# Designing a nanobody against XisI

The target is the bacterial XisI protein: MDKLERYRDIIEHALREVVRSTESAETYAAANLRDKAVFDRRADSYLIVRQGWDGRKHINNVVVHVEILDGKIWVQEDWLEDGITAALEAAGIPKSDIVLGFYPADVRPHTEYAVA

The starting nanobody, numbered sequentially along its chain: QVQLQESGGGLVQAGGSLRLSCAASGSTSSINAMGWYRQAPGKEREFVAGIARIGFTDYADSVKGRFTISRDNDTVYLQMNSLKPEDTAVYYCAASEYKGSLRHLPYGYWGQGTQVTVSS

Co-folded model of the target and the binder:
């Protein structure tokens, strides 16, 4: 299996595990919220969206957004308590193939992850 | 630039409650996350709680269930219940322009701190 197909499978599995873990949390059941995975392998865009209602307030927010750009995994947004990168690394993705896309380019060299 | 001002610290008996406030002013439209850190004498500054502009929250394990973070416009609050002597510290408000994990973000803006002392 080529590297990018393996990365796509890893990303989808990691995000499905986040959704499963969140659905079992008492907080979300009580708050009438759901986390939903949205995967587009053609565009290489992988999201979790939190949806629901807090009284009259509609909740529809990105929780995690991961992309594959130029052979690397870009974390564009990540509101998870421990972040998504640990799950990606545990599945065998090297830090050198992960970019924290929510940082500007001049901050990225100060992280453990790739610059681009 | 963003300025942060904390208030609400003080002395309280163990088991008591305090409510901290942090008012943000200046170029606040660029802020995506705010939070609270604390530092006891001789210890490193540690994350307490954070809140994203879009409503996500996170808490350090040591305060989960006792502390509640909330936001009203550009003011963030920390309701601290069931306080323990080990909660004694200077509490700092922090803000970040970034959209990452609240406990791992680099926070670029900081308040001057407010002392919380919990007596036994």
């Amino acid at each position: 299996m080529d590297k990018l197909e393996r990365y796509r499978d890893i990303i989808e599995h990691a995000l499905r595990e986040v959704v499963r873990s969140t659905e079992s949390a008492e907080t979300y059941a009580a708050a009438n919220l759901r986390d939903k995975a949205v995967f587009d392998r053609r565009a290489d865009s992988y999201l979790i969206v939190r949806q629901g209602w807090d009284g009259r307030k509609h909740i529809n927010n990105v929780v995690v957004h991961v992309e594959i750009l130029d052979g690397k995994i870009w974390v564009q947004e990540d509101w998870l308590e421990d972040g998504i990168t640990a799950a990606l690394e545990a599945a065998g993705i090297p830090k050198s193939d992960i970019v924290l896309g929510f940082y500007p380019a001049d901050v990225r060299p100060h992280t453990e992850y790739a610059v681009a | 630039q963003v300025q942060l001002q904390e208030s609400g610290g003080g002395l309280v008996q163990a088991g008591g409650s305090l409510r901290l406030s942090c008012a943000a002013s200046g170029s606040t439209s660029s802020i995506n996350a705010m939070g609270w850190y604390r530092q006891a004498p001789g210890k490193e500054r540690e994350f307490v709680a954070g809140i994203a502009r879009i409503g996500f929250t996170d808490y350090a394990d040591s305060v989960k269930g006792r502390f509640t973070i909330s936001r009203d416009n550009d003011t963030v609050y920390l309701q601290m219940n069931s306080l323990k002597p080990e909660d004694t510290a200077v509490y700092y408000c922090a803000a970040s322009e970034y959209k990452g994990s609240l406990r791992h973000l680099p926070y670029g803006y900081w308040g001057q701190g407010t002392q919380v002392t919990v007596s036994s």

All structures and binding effects described here, however plausible, are computed predictions rather than measurements.

## The three binding loops

Problem: How does Arg103Lys, in the binder's CDR3, compare with the starting design, the first reference?

Solution: It scores below the reference. Arg103 packs against target Glu81 and forms a salt bridge with Asp82, whereas the lysine candidate has no reliable predicted pose. Both residues are positive, so arginine's reach or broad guanidinium group may matter.

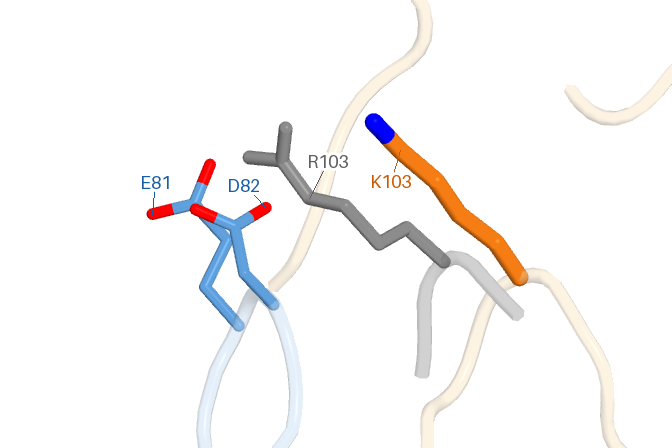
Arg103Lys near target Glu81 and Asp82, with the old side chain gray, the new one orange and target residues blue. The close-ups each come from a single predicted structure, whose polar contacts are dashed; the text follows the consensus of the predictions, so the two can differ.

Problem: What does Asn32Leu do in CDR1?

Solution: The candidate falls below the reference. Asn32 only grazes target Trp79, and with leucine the complex cannot be modelled confidently. So light a contact does not explain the loss.

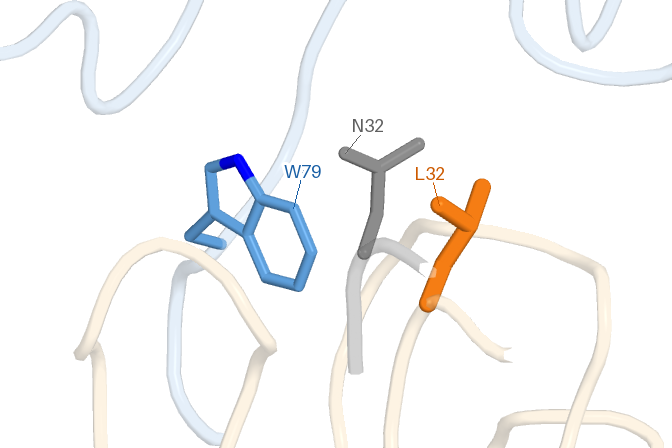
Asn32Leu beside target Trp79.

Problem: How does Phe56Tyr fare in CDR2?

Solution: It scores lower, with no dependable pose. Phe56 rests against target Arg50, Asn61, Val62, Val63 and Trp79. This partly hydrophobic pocket may lack room or a hydrogen-bond partner for the added hydroxyl.

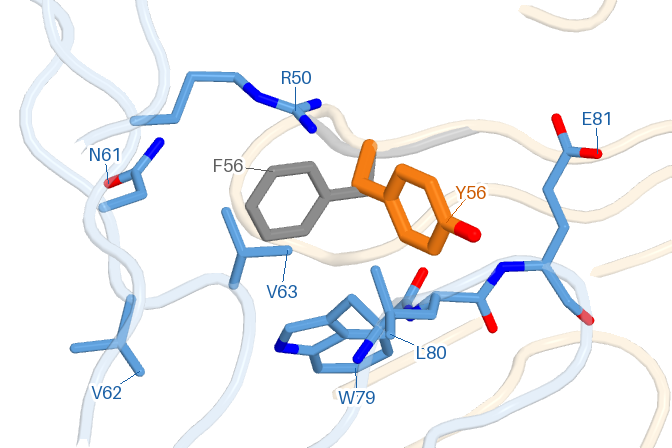
Phe56Tyr, overlaid on the earlier design's pose, among target Arg50, Asn61, Val62, Val63 and Trp79.

Problem: What follows from Pro106Leu in CDR3?

Solution: This candidate scores far above the reference and replaces it. Pro106 lies against target Tyr103, while leucine makes no consistent contact in this model. Elsewhere, binder Asn32 and Ala33 settle onto target Trp79, and binder Tyr107 onto target Tyr103. Binder Ile54 loses its backbone hydrogen bond to target Asn61, and Phe56 leaves target Asn61 and Val62. Removing proline's backbone constraint may let the nanobody seat itself differently.

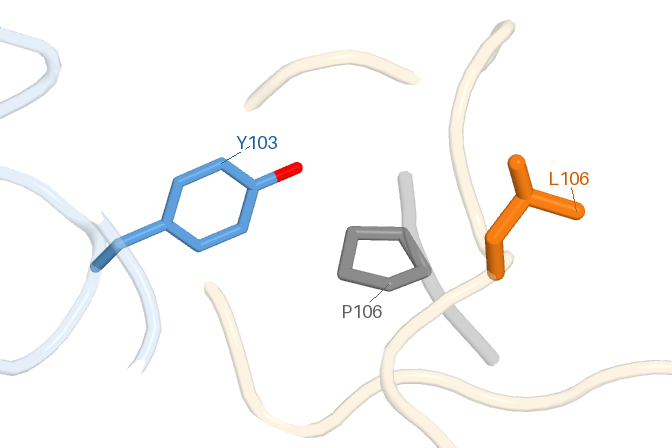
Pro106Leu beside target Tyr103.

Problem: What happens with Gly100Leu, also in CDR3?

Solution: The score drops far below the reference. Gly100 brushes target Asp78, Trp79 and Phe102, and the leucine candidate yields no trustworthy pose. The loop may need glycine's small size or unusual backbone angles.

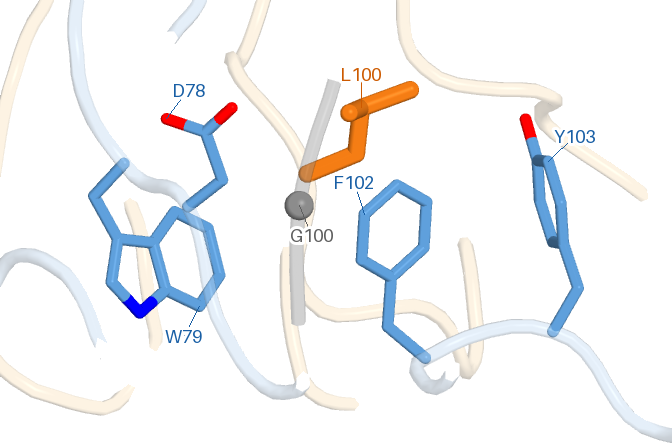
Gly100Leu near target Asp78, Trp79, Phe102 and Tyr103.

## Around the target's acidic loop

Problem: How does Asp58Ser, in CDR2, compare?

Solution: It scores far above the reference and is carried forward. Asp58 presses against target Glu81 and holds a negative charge near both Glu81 and Asp82. Neutral serine only skims Glu81, probably relieving repulsion. Binder Ser101 regains hydrogen bonds to the backbone of target Leu80 and Glu81, and Arg103 packs against Glu81 again. The recently gained packing of binder Asn32 and Tyr107 disappears.

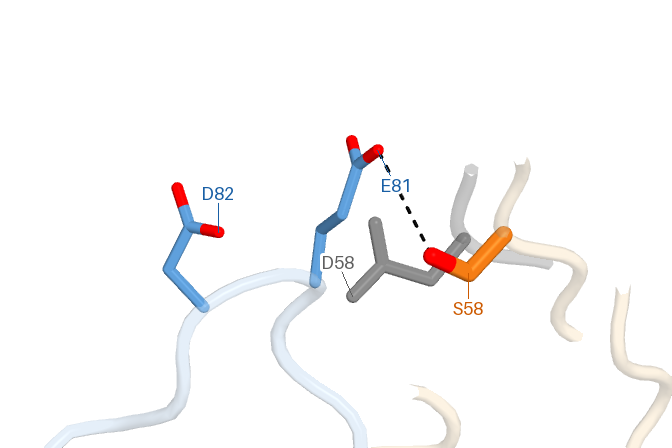
Asp58Ser facing target Glu81 and Asp82.

Problem: What about Ser58Arg at the same position?

Solution: It scores level with the reference, so serine stays. Arginine turns a faint touch on target Glu81 into packing and hydrogen-bonds to the Trp79 backbone, but forms no salt bridge. Losing the negative charge seems to matter more than adding a positive one.

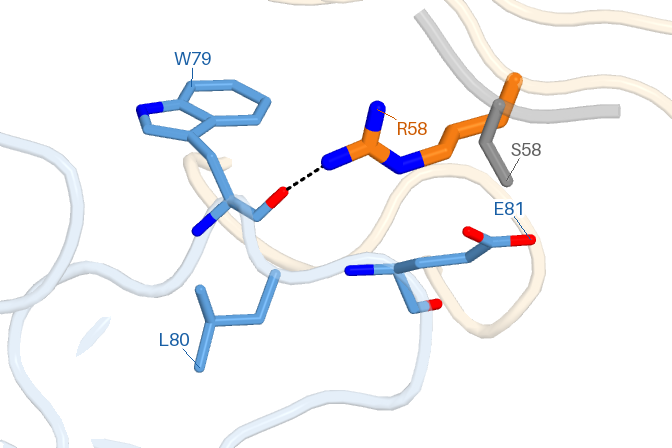
Ser58Arg near target Trp79, Leu80 and Glu81.

Problem: What is the effect of Lys99Glu in CDR3?

Solution: The candidate lands far below the reference. Lys99 packs against target Glu77 and Trp79 and shares a backbone hydrogen bond with Asp78. Glutamate keeps only the Trp79 contact, plausibly because the acidic neighbors repel it. Binder Ser101 also loses its bond to Asp78, and Ile54 and Phe56 each lose a contact. Binder Ser58 gains contacts with target Glu81, but binder Asp61 nears the like-charged Asp82.

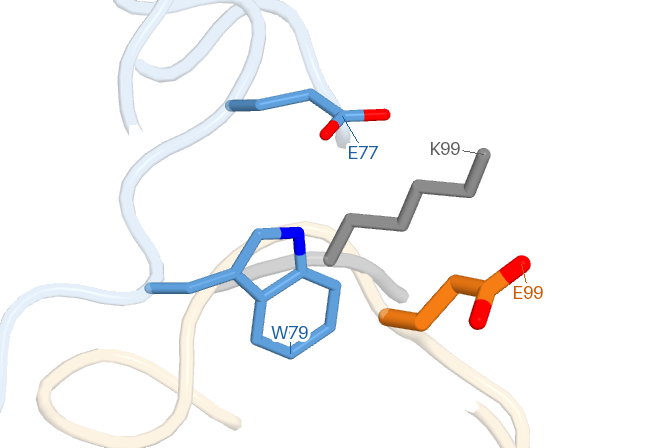
Lys99Glu beside target Glu77 and Trp79.

## The aromatic patch and its neighbors

Problem: Where does Tyr98Val, in CDR3, leave the design?

Solution: It scores far below the reference. Tyr98 spans target Phe102, Tyr103 and Pro104, while the shorter valine reaches only the first two. Binder Ser58 gains packing against target Glu81, but a broad ring appears to suit this patch much better.

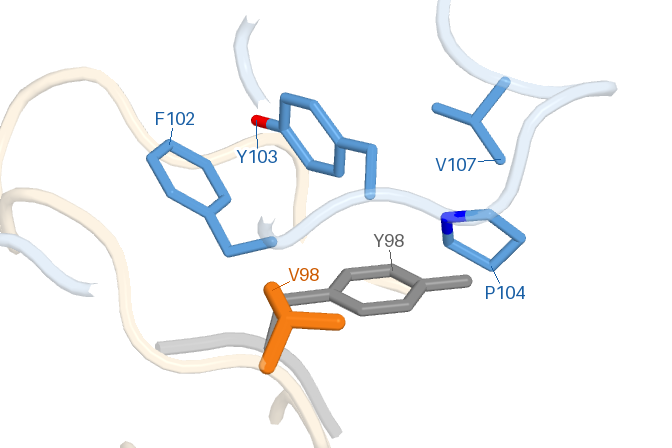
Tyr98Val against target Phe102, Tyr103 and Pro104.

Problem: How does Ile54Lys perform in CDR2?

Solution: Its score roughly matches the reference, and isoleucine stays. Ile54 packs against target Asn61 and Trp79. Lysine keeps the Asn61 contact, bonds to it through the backbone and forms a salt bridge with target Glu77, but gives up Trp79. The polar gains may just offset the lost hydrophobic packing.

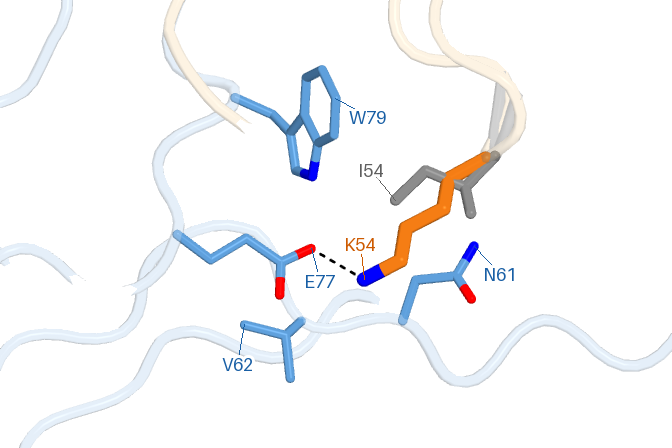
Ile54Lys among target Asn61, Glu77 and Trp79.

Problem: What does Ser101Pro do in CDR3?

Solution: It scores above the reference and takes its place. Ser101 hydrogen-bonds to the backbone of target Asp78, Leu80 and Glu81. Proline, which has no hydrogen to donate, instead nestles against target Asp78, Gly83 and Phe102. Close packing and a stiffer loop may outweigh the lost bonds.

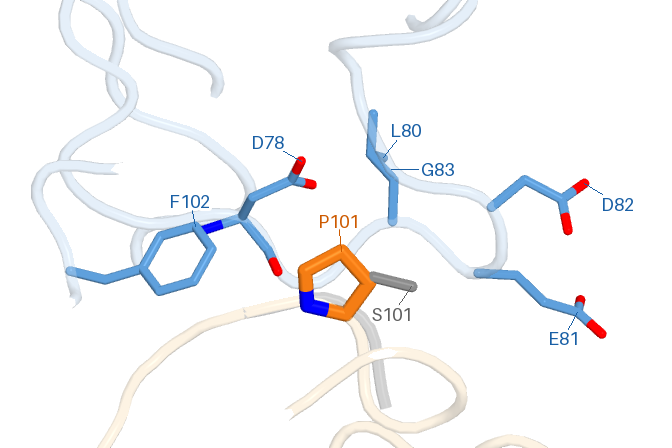
Ser101Pro among target Asp78, Leu80, Glu81, Gly83 and Phe102.

Problem: How does Leu106Arg compare, further along CDR3?

Solution: The two score about equally, so leucine remains. In the current reference, Leu106 packs against target Tyr103 and hydrogen-bonds to it through the binder's backbone. Arginine preserves both contacts and reaches target Val107, while binder Asp61 approaches the like-charged target Glu81. The extra reach brings no net predicted benefit.

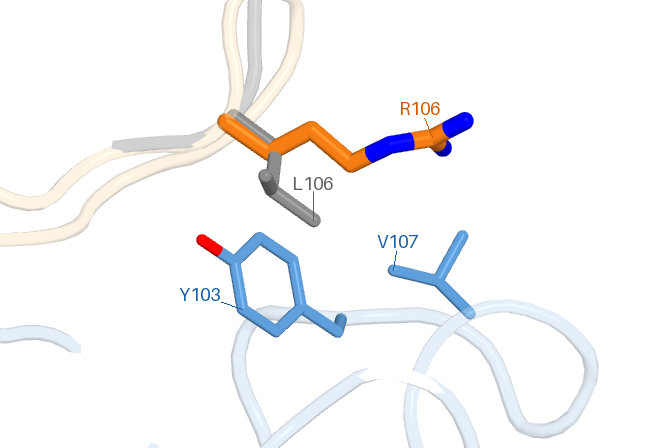
Leu106Arg near target Tyr103 and Val107.

Problem: What comes of Gly100Tyr in the same loop?

Solution: This candidate scores far below the reference. Tyrosine packs against target Phe102, which glycine only brushes, but binder Pro101 and Leu105 lose that residue, and binder Leu102 loses target Trp79. Together with the leucine result, this suggests that bulk here displaces the surrounding loop.

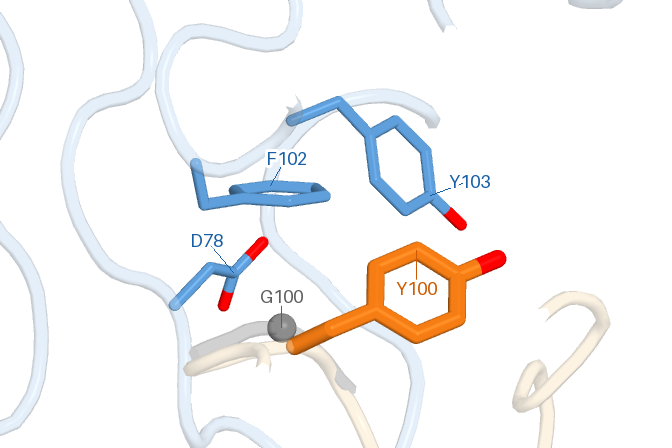
Gly100Tyr near target Asp78, Phe102 and Tyr103.

## The edges of the interface

Problem: How does Asn32Met fare in CDR1?

Solution: The score is essentially unchanged, and asparagine stays. Both side chains merely graze target Trp79, and binder Asp61 moves near target Glu81. Flexible methionine may fit more easily than branched leucine, although leucine was tried on an earlier reference.

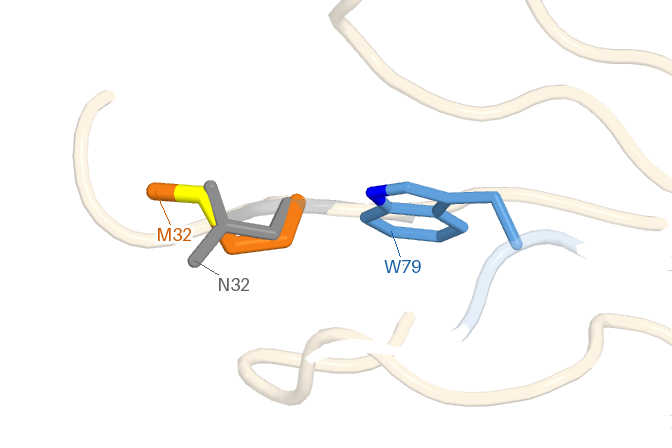
Asn32Met beside target Trp79.

Problem: What does Leu105Gln change in CDR3?

Solution: It scores on a par with the reference, which keeps leucine. Leu105 lies against target Phe102 and Tyr103, whereas glutamine only skims Trp79 and Tyr103. Binder Asp61 again nears target Glu81. Leucine's packing here seems dispensable.

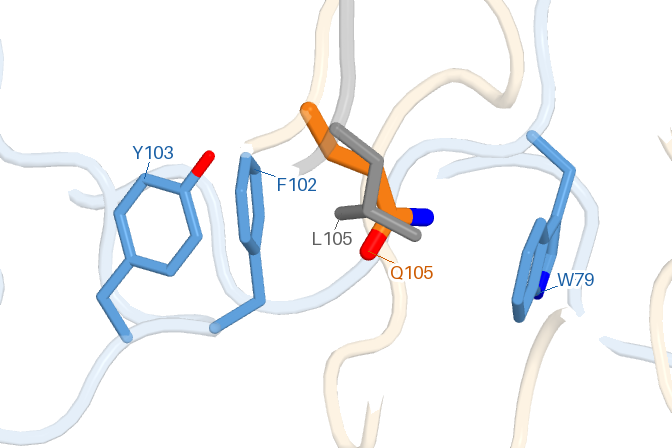
Leu105Gln near target Trp79, Phe102 and Tyr103.

Problem: And what about the neighboring substitution, Leu106Gln?

Solution: It scores neither above nor below the reference, and leucine is retained. Glutamine keeps both the backbone hydrogen bond and the packing with target Tyr103. With leucine, arginine and glutamine scoring alike, the earlier gain probably comes from removing proline.

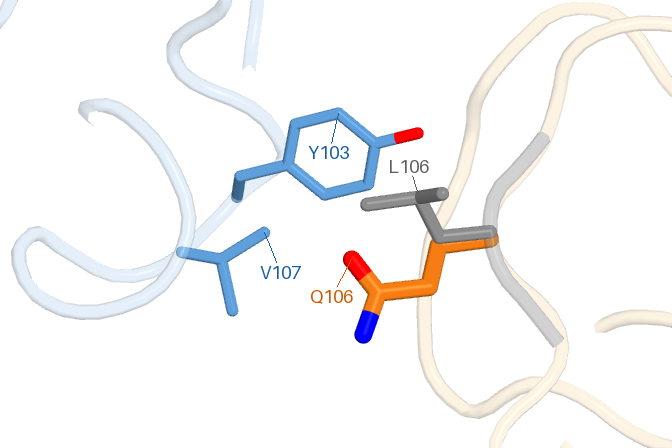
Leu106Gln near target Tyr103 and Val107.

## What XisI wants from a binder

The best design carries Asp58Ser/Ser101Pro/Pro106Leu. It scores far above the start, and its interface is predicted with confidence.

Its sequence is: QVQLQESGGGLVQAGGSLRLSCAASGSTSSINAMGWYRQAPGKEREFVAGIARIGFTSYADSVKGRFTISRDNDTVYLQMNSLKPEDTAVYYCAASEYKGPLRHLLYGYWGQGTQVTVSS

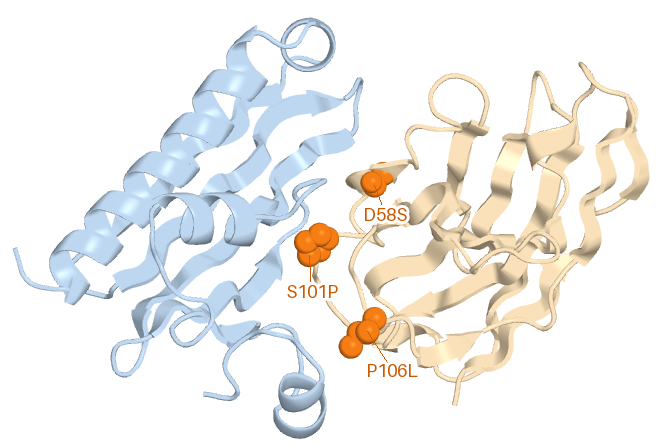
The final complex, with the target pale blue, the binder pale orange and the substituted side chains as orange spheres.

The predictions favor a binder that surrounds target Trp79, here with Ala33, Ala52, Ile54, Phe56, Lys99 and Leu102. Binder position 56 prefers phenylalanine to tyrosine, and position 98 favors a large ring across target Phe102, Tyr103 and Pro104.

The target's acidic stretch suits positive partners: binder Lys99 beside Glu77, Arg103 bridging Glu81 and Asp82, and framework Lys64 pairing with Glu81. Binder position 58 does equally well with serine or arginine. Within CDR3, the models favor glycine at 100, proline at 101 and a residue other than proline at 106, while positions 105 and 106 tolerate polar side chains.

The predictions argue against acidic residues at binder positions 58 and 99, bulk at 100, valine at 98, lysine at 103 and, on the starting design at least, leucine at 32.